The target is a conjugative transfer protein from Rickettsieae.

Target sequence: MSKDIKTNPVSVFSGKHRKCKKDVFSFLNCCSSMTGWGRDIGLSQCKSKEQELALYRKKGYCYYIGTYCSSRIPILGICLARKSTYCCFQSKLARIFQEEARKQLKIDFGTPECPKCRGLTVEELQKVDFTKINMDELFGDILTKAQNSMNKDIIAGIKDKVHRMQQT

Starting minibinder, 67 residues: GLQEEIERLAEEVEDYLYAAQDYIDILDEMLENGDDDQEKKDRTNVKAANSLVDAADAQMQLRALFQ

In silico complex, binder last:
């Protein structure tokens, strides 16, 4: 039908959905977000994409959509396994922009069964008030880490600069 | 075009934040190991700070593209 050259609108911050599995009646939990020597051993038994997801979640690239029952006992309906679904973006900045933009534009992330992780068009992004972006999240984690070892006068100066950015 | 500029600036923000993280990791390691080389601490503090300022500047430029 239409060979319309209206190709995909220019879009940025494209994401991909990723899922991880947690068995209800076993020790294996591929959705774990905590670290430790026992976790490292357990996570190594998960699929490579689930290990990658754990890394991207730790980096802050992923937005949690929800969890659903992926396997049930027939007749009884008791859930045997659950899957958690995330939209994972190419960077923490992309995830933060995606969250705020979708909040303002009323664009949902779908359901855990049917996630919507598409990029946003430039036209969509231009309708967003980015002074409301949570830049404290982008910079705050690193500044909090710095408090133990970095010069405190330098930290204060950087915090002031970040706050000024949010007001402009 | 505009998409490429947005993607470039977003990458710059992330690169500068990663650089700052690396320098802060060095300072954290020095603190944990009792390394008291003050000249190294001073240089690393400056490099971390410059990286954070550069990240903030890149973010400001990126935001300006949407106005």
């Amino acid at each position: 039908m239409s060979k319309d050259i209206k190709t995909n609108p220019v879009s940025v911050f494209s994401g991909k959905h990723r899922k991880c599995k947690k068995d209800v009646f076993s020790f294996l939990n591929c959705c774990s977000s905590m670290t430790g020597w026992g976790r490292d051993i357990g996570l190594s038994q998960c699929k490579s994409k689930e290990q990658e997801l754990a890394l991207y979640r730790k980096k802050g690239y992923c937005y949690y959509i929800g969890t659903y029952c992926s396997s049930r006992i027939p007749i009884l309906g008791i859930c045997l396994a659950r899957k958690s679904t995330y939209c994972c973006f190419q960077s923490k900045l992309a995830r933060i922009f995606q969250e705020e933009a979708r909040k303002q534009l009323k664009i949902d992330f779908g359901t855990p069964e049917c996630p919507k992780c598409r990029g946003l068009t430039v036209e969509e992004l231009q309708k967003v008030d980015f002074t409301k972006i949570n830049m404290d999240e982008l910079f705050g984690d690193i500044l909090t880490k710095a408090q133990n070892s970095m010069n405190k006068d330098i930290i204060a100066g950087i915090k002031d600069k970040v706050h000024r950015m949010q007001q402009t | 075009g505009l998409q490429e500029e947005i993607e470039r600036l977003a990458e710059e923000v992330e690169d500068y934040l990663y650089a700052a993280q690396d320098y802060i990791d060095i300072l954290d390691e020095m603190l944990e190991n009792g390394d008291d080389d003050q000249e190294k601490k001073d240089r690393t503090n400056v490099k971390a700070a410059n990286s954070l300022v550069d990240a903030a500047d890149a973010q400001m430029q990126l935001r300006a593209l949407f106005q």

Every structure and every outcome below was computed by a model that scored the modelled interface; nothing was measured, and whether any of these designs really binds is unknown.

## Trial 1: D28->N

D28, in the binder's first helix, hydrogen-bonded to the target's S149. The substitution replaced its acid with the matching amide. The change was predicted to improve binding, and N28 entered the running best. The new side chain kept the bond to S149 and added one to the backbone of the target's K145. Nearby, the binder's L31 gained contact with S149 while L27 lost it. A neutral amide probably suited this polar spot better than a charged acid.

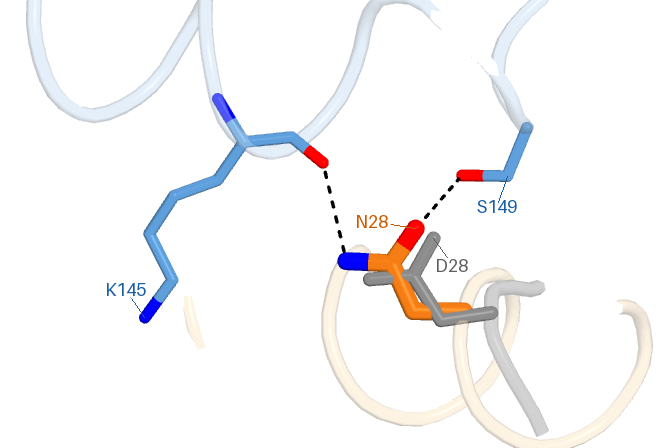
Close-up of D28->N, with the old side chain in gray, the new one in orange and the target's K145 and S149 in blue. Only one of the repeated predictions is pictured each time, with dashes for its possible hydrogen bonds; the text counts only contacts that most of the models share.

## Trial 2: N45->A, A55->W, L62->F

All three positions lie in the binder's second helix. N45 packed against the target's M150 and its side chain hydrogen-bonded to the backbone of N151; A55 touched F139, and L62 touched F97. Together the substitutions were expected to reduce affinity severely, and the running best stood. The model gave no trustworthy placement for this variant, so its contacts cannot be read. Alanine cannot replace asparagine's side-chain hydrogen bond, and tryptophan is far bulkier than alanine, but the trial does not separate the three effects.

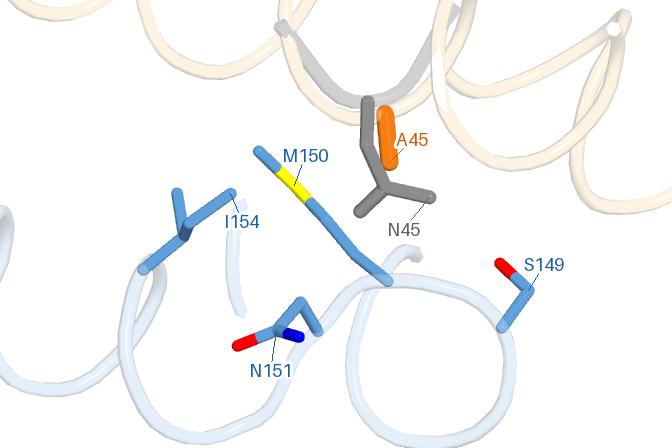
Close-up of N45->A, laid onto the earlier design's pose, with the target's S149, M150, N151 and I154.

## Trial 3: A48->L

A48, one helical turn beyond N45, rested against the target's M150. Leucine is also hydrophobic but considerably larger. The variant ranked far worse than the running best, which was kept. No dependable pose came with the prediction, so there are no new contacts to compare. With only one residue changed, the likeliest reading is that the space beside M150 was too tight for the added bulk.

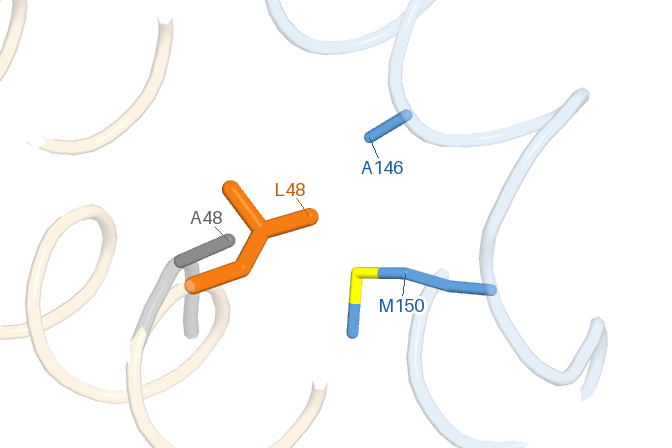
Close-up of A48->L, with the target's A146 and M150.

## Trial 4: E7->A, L27->Y, N45->D

E7, early in the first helix, made only marginal contact with the target's S11 and V12. L27, later in that helix, packed on M150. N45 packed on M150 too and held the backbone of N151 through its side chain. This combination was predicted to impair binding badly, leaving the running best unchanged. The modelled complex was again too uncertain to interpret. The aspartate added a negative charge and the tyrosine a polar hydroxyl near M150; either could have hurt, and neither was tested alone.

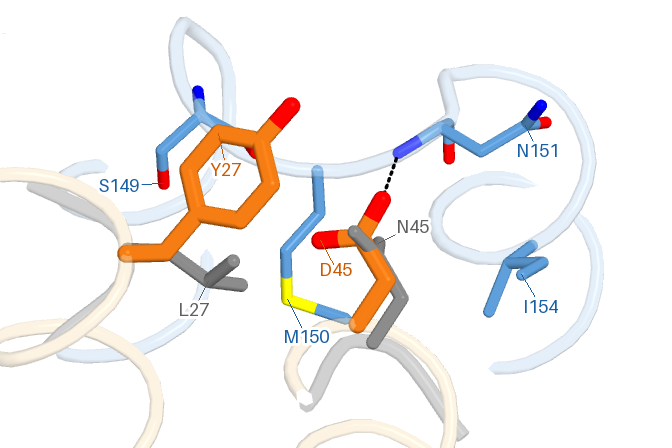
Close-up of N45->D and L27->Y, with the target's S149, M150, N151 and I154.

## Trial 5: L31->K

L31, near the end of the first helix, packed on the target's N148 and S149. Lysine exchanged its hydrophobic side chain for a long, charged one. The substitution was expected to reduce affinity, though not drastically, and was not carried forward. K31's side chain hydrogen-bonded to the backbone of N148, but the packing on both residues was gone. Elsewhere, the binder's Q21 and I24 lost contact with I142, while L17 gained it. The new hydrogen bond probably did not repay the lost hydrophobic contact.

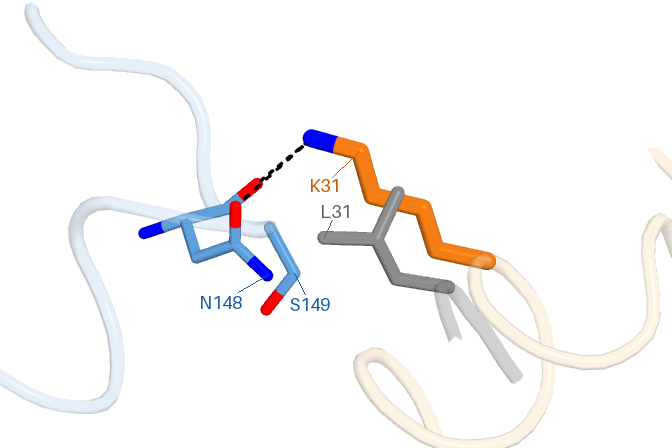
Close-up of L31->K, with the target's N148 and S149.

## Trial 6: L17->F, N45->Q, Q59->M

L17, in the first helix, packed on the target's L138 and F139. In the second helix, N45 contacted M150 and the backbone of N151, and Q59 lay against F97, M135 and M165. The triple variant ranked better and became the running best. F17 kept both of its predecessor's contacts and added I142. Q45 retained the side-chain hydrogen bond to N151's backbone and reached I154 as well as M150. M59 packed on L93, F97 and M135, losing M165. More hydrophobic surface at 17 and 59 plausibly helped, but the gain belongs to the set.

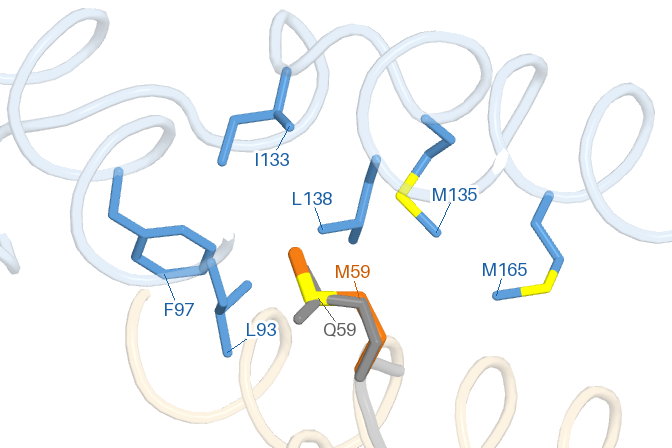
Close-up of Q59->M, with the target's L93, F97, I133, M135, L138 and M165.

## Trial 7: I24->V

I24, midway along the first helix, packed on the target's I142, K145, A146 and M150. Valine is the same kind of side chain, slightly smaller. The variant ranked about level with the running best, which was retained. V24 still touched K145 and A146 but no longer I142 or M150. Why losing two contacts cost nothing in the prediction is not clear from the model; the preserved hydrophobic character may have been enough.

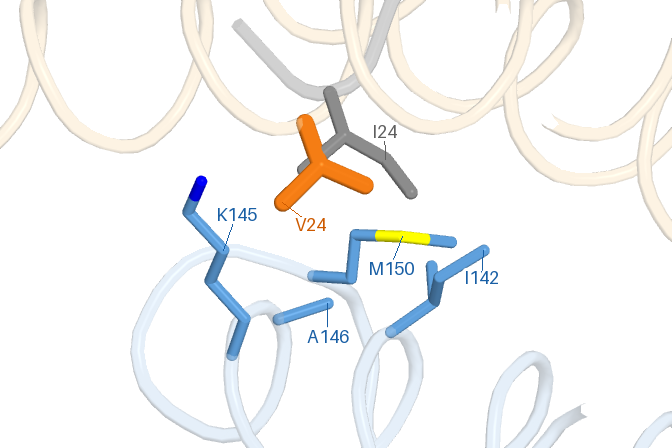
Close-up of I24->V, with the target's I142, K145, A146 and M150.

## Trial 8: Y18->E, M59->L

Y18, in the first helix, had no lasting contact with the target in the running best. M59, in the second, packed on L93, F97 and M135. The pair was predicted to improve binding and was carried forward as the new running best. E18 still made no steady contact, whereas L59 touched F97, M135, L138 and M165. Some neighboring contacts disappeared, including the binder's F17 with I142 and A55 with F139. Leucine's broader contact with this hydrophobic patch is a reasonable explanation, although a contribution from E18 cannot be excluded.

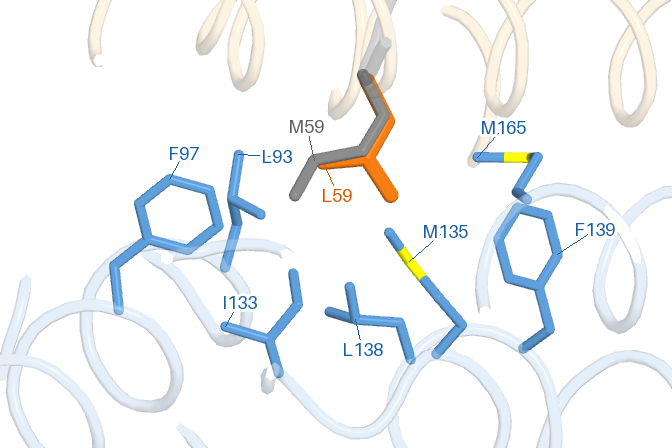
Close-up of M59->L, with the target's L93, F97, I133, M135, L138, F139 and M165.

## Trial 9: E14->Y, I24->Y, F66->Y

In the first helix, E14 packed on the target's S91 and hydrogen-bonded through its side chain to the backbone of L93, while I24 packed on I142, K145, A146 and M150. F66, near the end of the second helix, sat against L125 and F130. Changing all three to tyrosine was expected to reduce affinity sharply, and the running best held. The model settled on no reliable arrangement. Tyrosine is bulkier than isoleucine and more polar than phenylalanine, so several of these changes may have contributed.

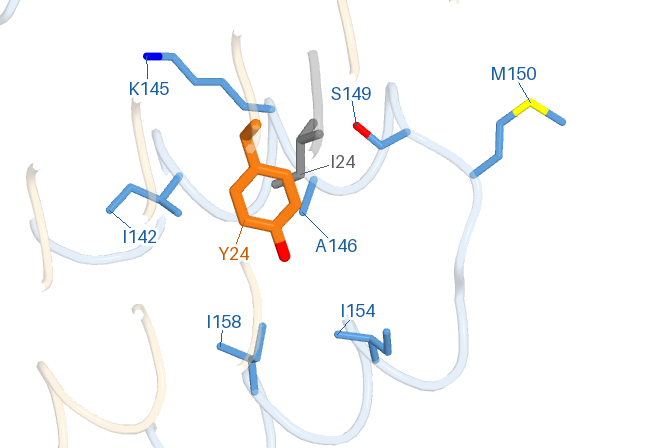
Close-up of I24->Y, with the target's I142, K145, A146, S149, M150, I154 and I158.

## Trial 10: Q45->N, A48->F, F66->R

All three residues belong to the second helix. Q45 packed on the target's M150 and bonded to the backbone of N151, A48 touched M150, and F66 packed on L125 and F130. This set ranked far worse and was dropped. Its pose could not be trusted, so the new contacts remain unknown. Phenylalanine at 48 raised the same problem of size as the leucine tried there earlier, and arginine put a charge among hydrophobic residues, but their shares cannot be divided.

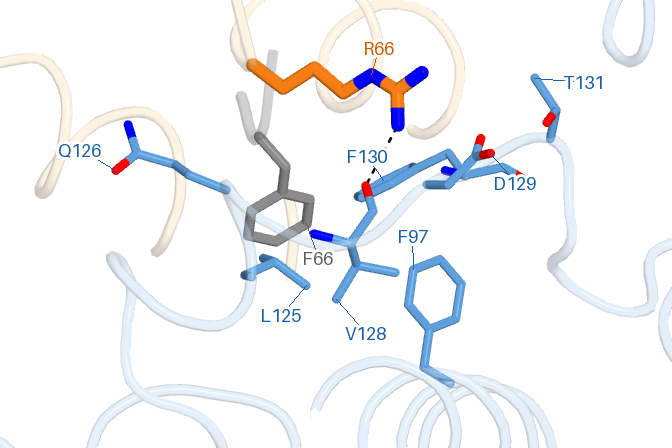
Close-up of F66->R, with the target's F97, L125, Q126, V128, D129, F130 and T131.

## Trial 11: I24->V, A56->M

I24 packed on the target's I142, K145, A146 and M150; A56, in the second helix, touched F139, K161 and M165. The two substitutions together made no clear difference to predicted binding, so the running best stayed. V24 lost only M150. M56 kept all of A56's contacts and added I158 and V162, but the salt bridge between the binder's D57 and K161 disappeared. The extra hydrophobic contact may simply have offset that loss.

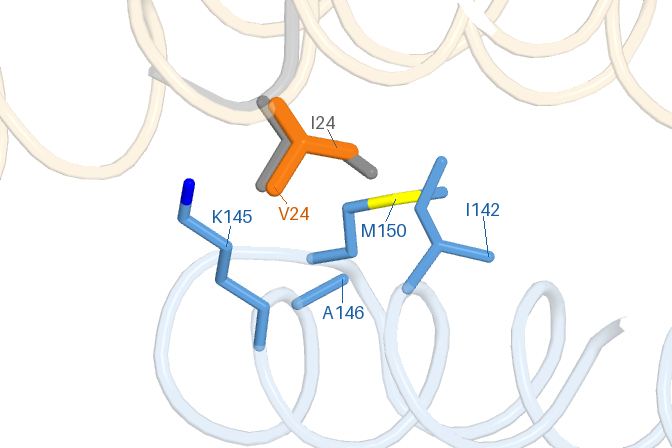
Close-up of I24->V, with the target's I142, K145, A146 and M150.

## Trial 12: L52->I

L52, near the middle of the second helix, packed on the target's F139, I142 and I158. Isoleucine has the same size and hydrophobicity but a different shape. Predicted affinity was essentially unchanged, and the running best was kept. I52 touched the same three residues. The binder's F17 and Q21 gained I142, while A56 lost K161. The close match between the two side chains probably explains the level result.

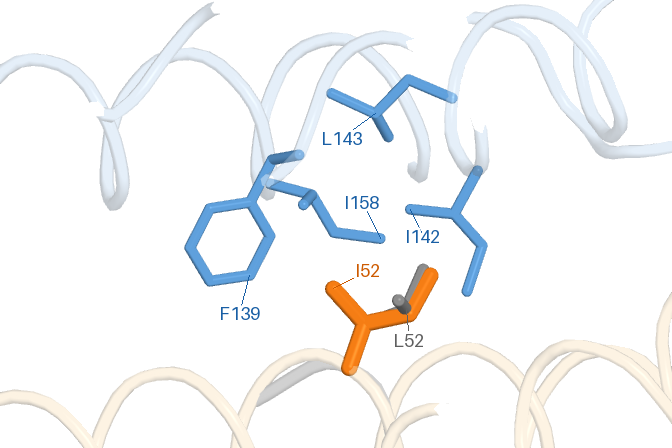
Close-up of L52->I, with the target's F139, I142, L143 and I158.

## Trial 13: R63->M

R63, late in the second helix, packed on the target's F130, T131 and M135. Its side chain also hydrogen-bonded to the backbones of M165 and T168 and to T168's side chain. Methionine can pack but cannot replace those bonds. Even so, the variant ranked on a par with the running best, which remained in place. M63 kept F130 and M135. Its hydrophobic character may have compensated for the lost hydrogen bonds, though the contacts alone do not settle this.

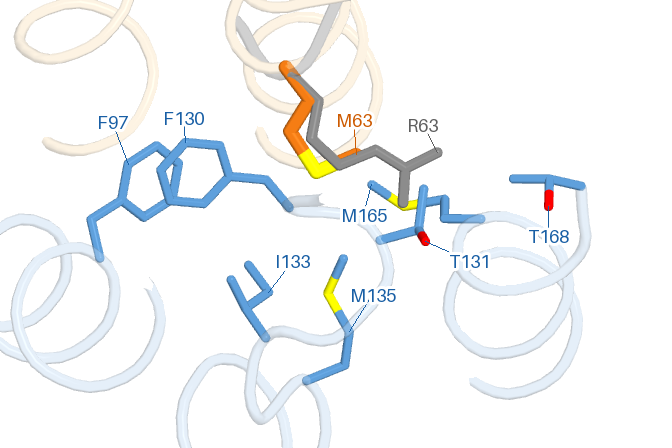
Close-up of R63->M, with the target's F97, F130, T131, I133, M135, M165 and T168.

## Trial 14: E14->L, L52->Y, F66->L

E14 packed on the target's S91 and bonded to the backbone of L93; L52 packed on F139, I142 and I158; F66 packed on L125 and F130. The combination was predicted to impair binding strongly, and the running best was unchanged. L14 touched only Q90, Y52 lost I158, and L66 kept both of its predecessor's contacts. The D57 salt bridge to K161 also vanished. Leucine could not replace E14's hydrogen bond, a likely part of the loss, but no single change can be blamed.

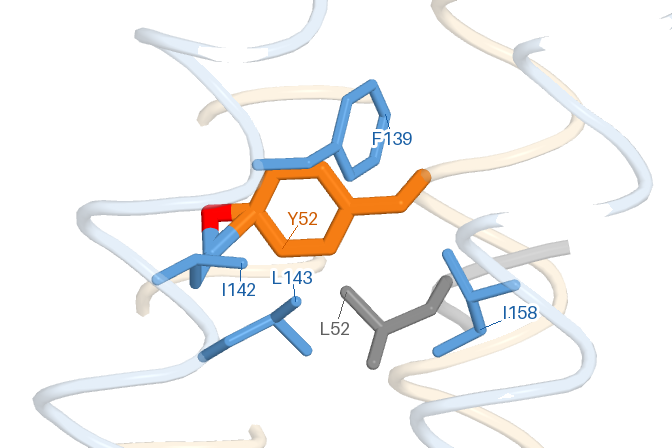
Close-up of L52->Y, with the target's F139, I142, L143 and I158.

## Trial 15: V13->L, L59->I, Q67->K

V13, in the first helix, packed on the target's L93. L59 covered F97, M135, L138 and M165, and Q67, at the chain's end, only brushed T131. As a group the substitutions were expected to reduce affinity, and they were not adopted. L13 kept L93, K67 found no stable partner, and I59 touched M135, F139 and M165 but lost F97 and L138. The poorer coverage by I59 may have mattered, though the changes were not separated.

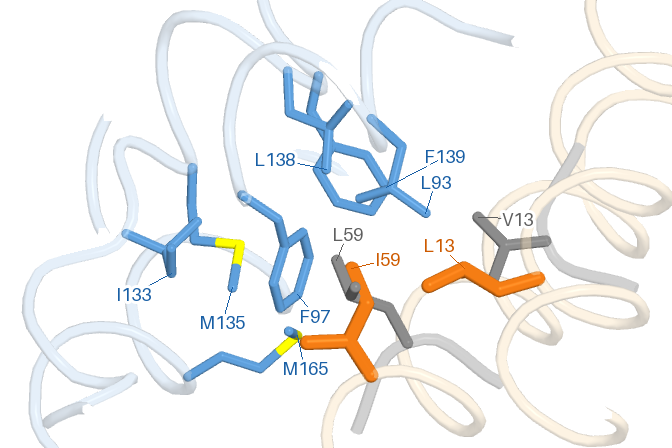
Close-up of L59->I and V13->L, with the target's L93, F97, I133, M135, L138, F139 and M165.

## Trial 16: I6->K

I6, near the start of the first helix, packed on the target's V12 and F13. Lysine brought a positive charge to that hydrophobic contact. The variant ranked far worse, and the running best stood. K6 made no steady contact, and the binder shifted in the model: L2 lost V122, and Q3 lost its packing on V10 and V12. Lysine's charge was probably a poor match for these hydrophobic neighbors.

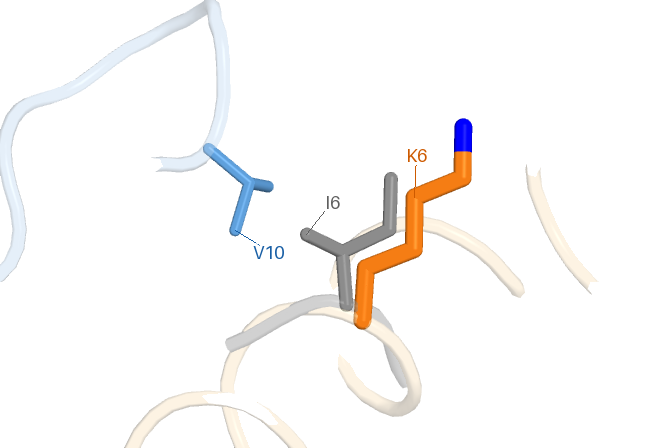
Close-up of I6->K, with the old binder laid onto the new pose and the target's V10 drawn.

## Trial 17: A20->W

A20, in the first helix, had only slight contact with the target's I142. Tryptophan is hydrophobic too, but very much larger. The substitution was predicted to impair binding severely and was rejected. The model offered no pose firm enough to show where W20 went. Its size is the likeliest problem at a position that had held one of the smallest side chains.

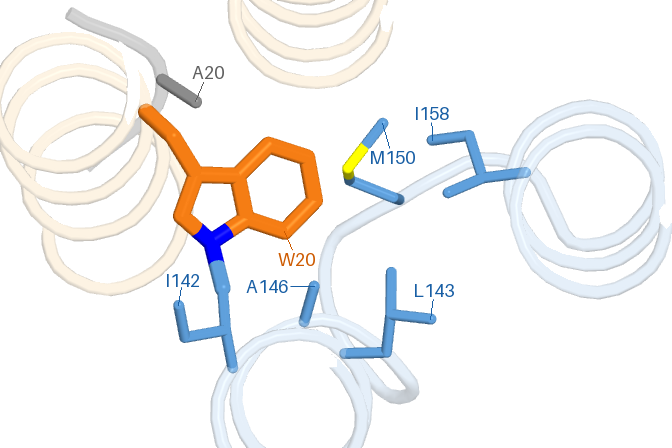
Close-up of A20->W, with the target's I142, L143, A146, M150 and I158.

## Trial 18: Q3->N, A10->K

Both residues are in the first helix. Q3 packed on the target's V10 and V12 and hydrogen-bonded through its side chain to the backbone of S11; A10 packed on F13. The pair ranked worse than the running best and was not carried forward. N3 kept only V10. K10 still touched F13 and gained a hydrogen bond to Q90, while the binder's I6 lost F13. Asparagine's shorter side chain may have cost the S11 bond, but the two effects were not isolated.

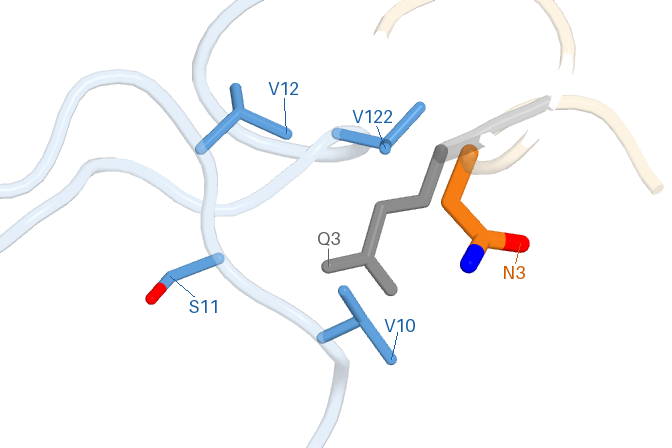
Close-up of Q3->N, with the target's V10, S11, V12 and V122.

## The final design

The best design was the one reached in trial 8. It differs from the start by L17->F, Y18->E, D28->N, N45->Q and Q59->L, and is predicted to bind far better than the starting design, with a confidently modelled interface.

Final sequence: GLQEEIERLAEEVEDYFEAAQDYIDILNEMLENGDDDQEKKDRTQVKAANSLVDAADALMQLRALFQ

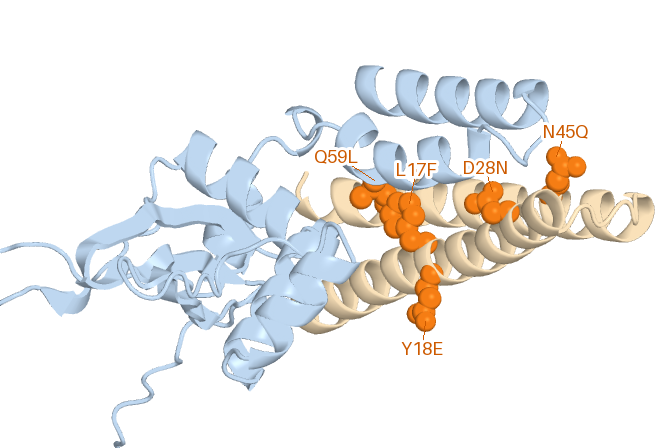
The whole final complex, with the target in pale blue, the binder in pale orange and the side chains that differ from the start as orange spheres.

## What this target favors in a binder

The predictions favor two binder helices that present hydrophobic side chains, with polar groups at a few defined points. Position 6 should stay hydrophobic against the target's V12 and F13, since lysine there was heavily penalized. Position 31 also favored leucine over lysine. Position 24 accepted isoleucine or valine, and position 52 leucine or isoleucine. At 59, leucine facing F97, M135, L138 and M165 appeared in the best design, though always tested with other changes.

Small residues are favored at 20 and 48: tryptophan at 20 and leucine at 48 each did great predicted harm alone. Small is not a rule everywhere, because methionine at 56 was tolerated alongside valine at 24.

Among polar positions, asparagine at 28 was the clearest single gain, bonding to S149 and the backbone of K145. An amide at 45, able to bond to the backbone of N151, was present in every running best; alanine and aspartate there appeared only in losing combinations. Glutamine at 3 and glutamate at 14 look worth keeping for their backbone bonds, with less certainty. Arginine at 63 made several hydrogen bonds, yet methionine did about as well. Phenylalanine at 66 is a cautious choice, as its replacements were never tested alone.

The main things to avoid are charge in the hydrophobic contacts and bulk where the helices sit close to the target.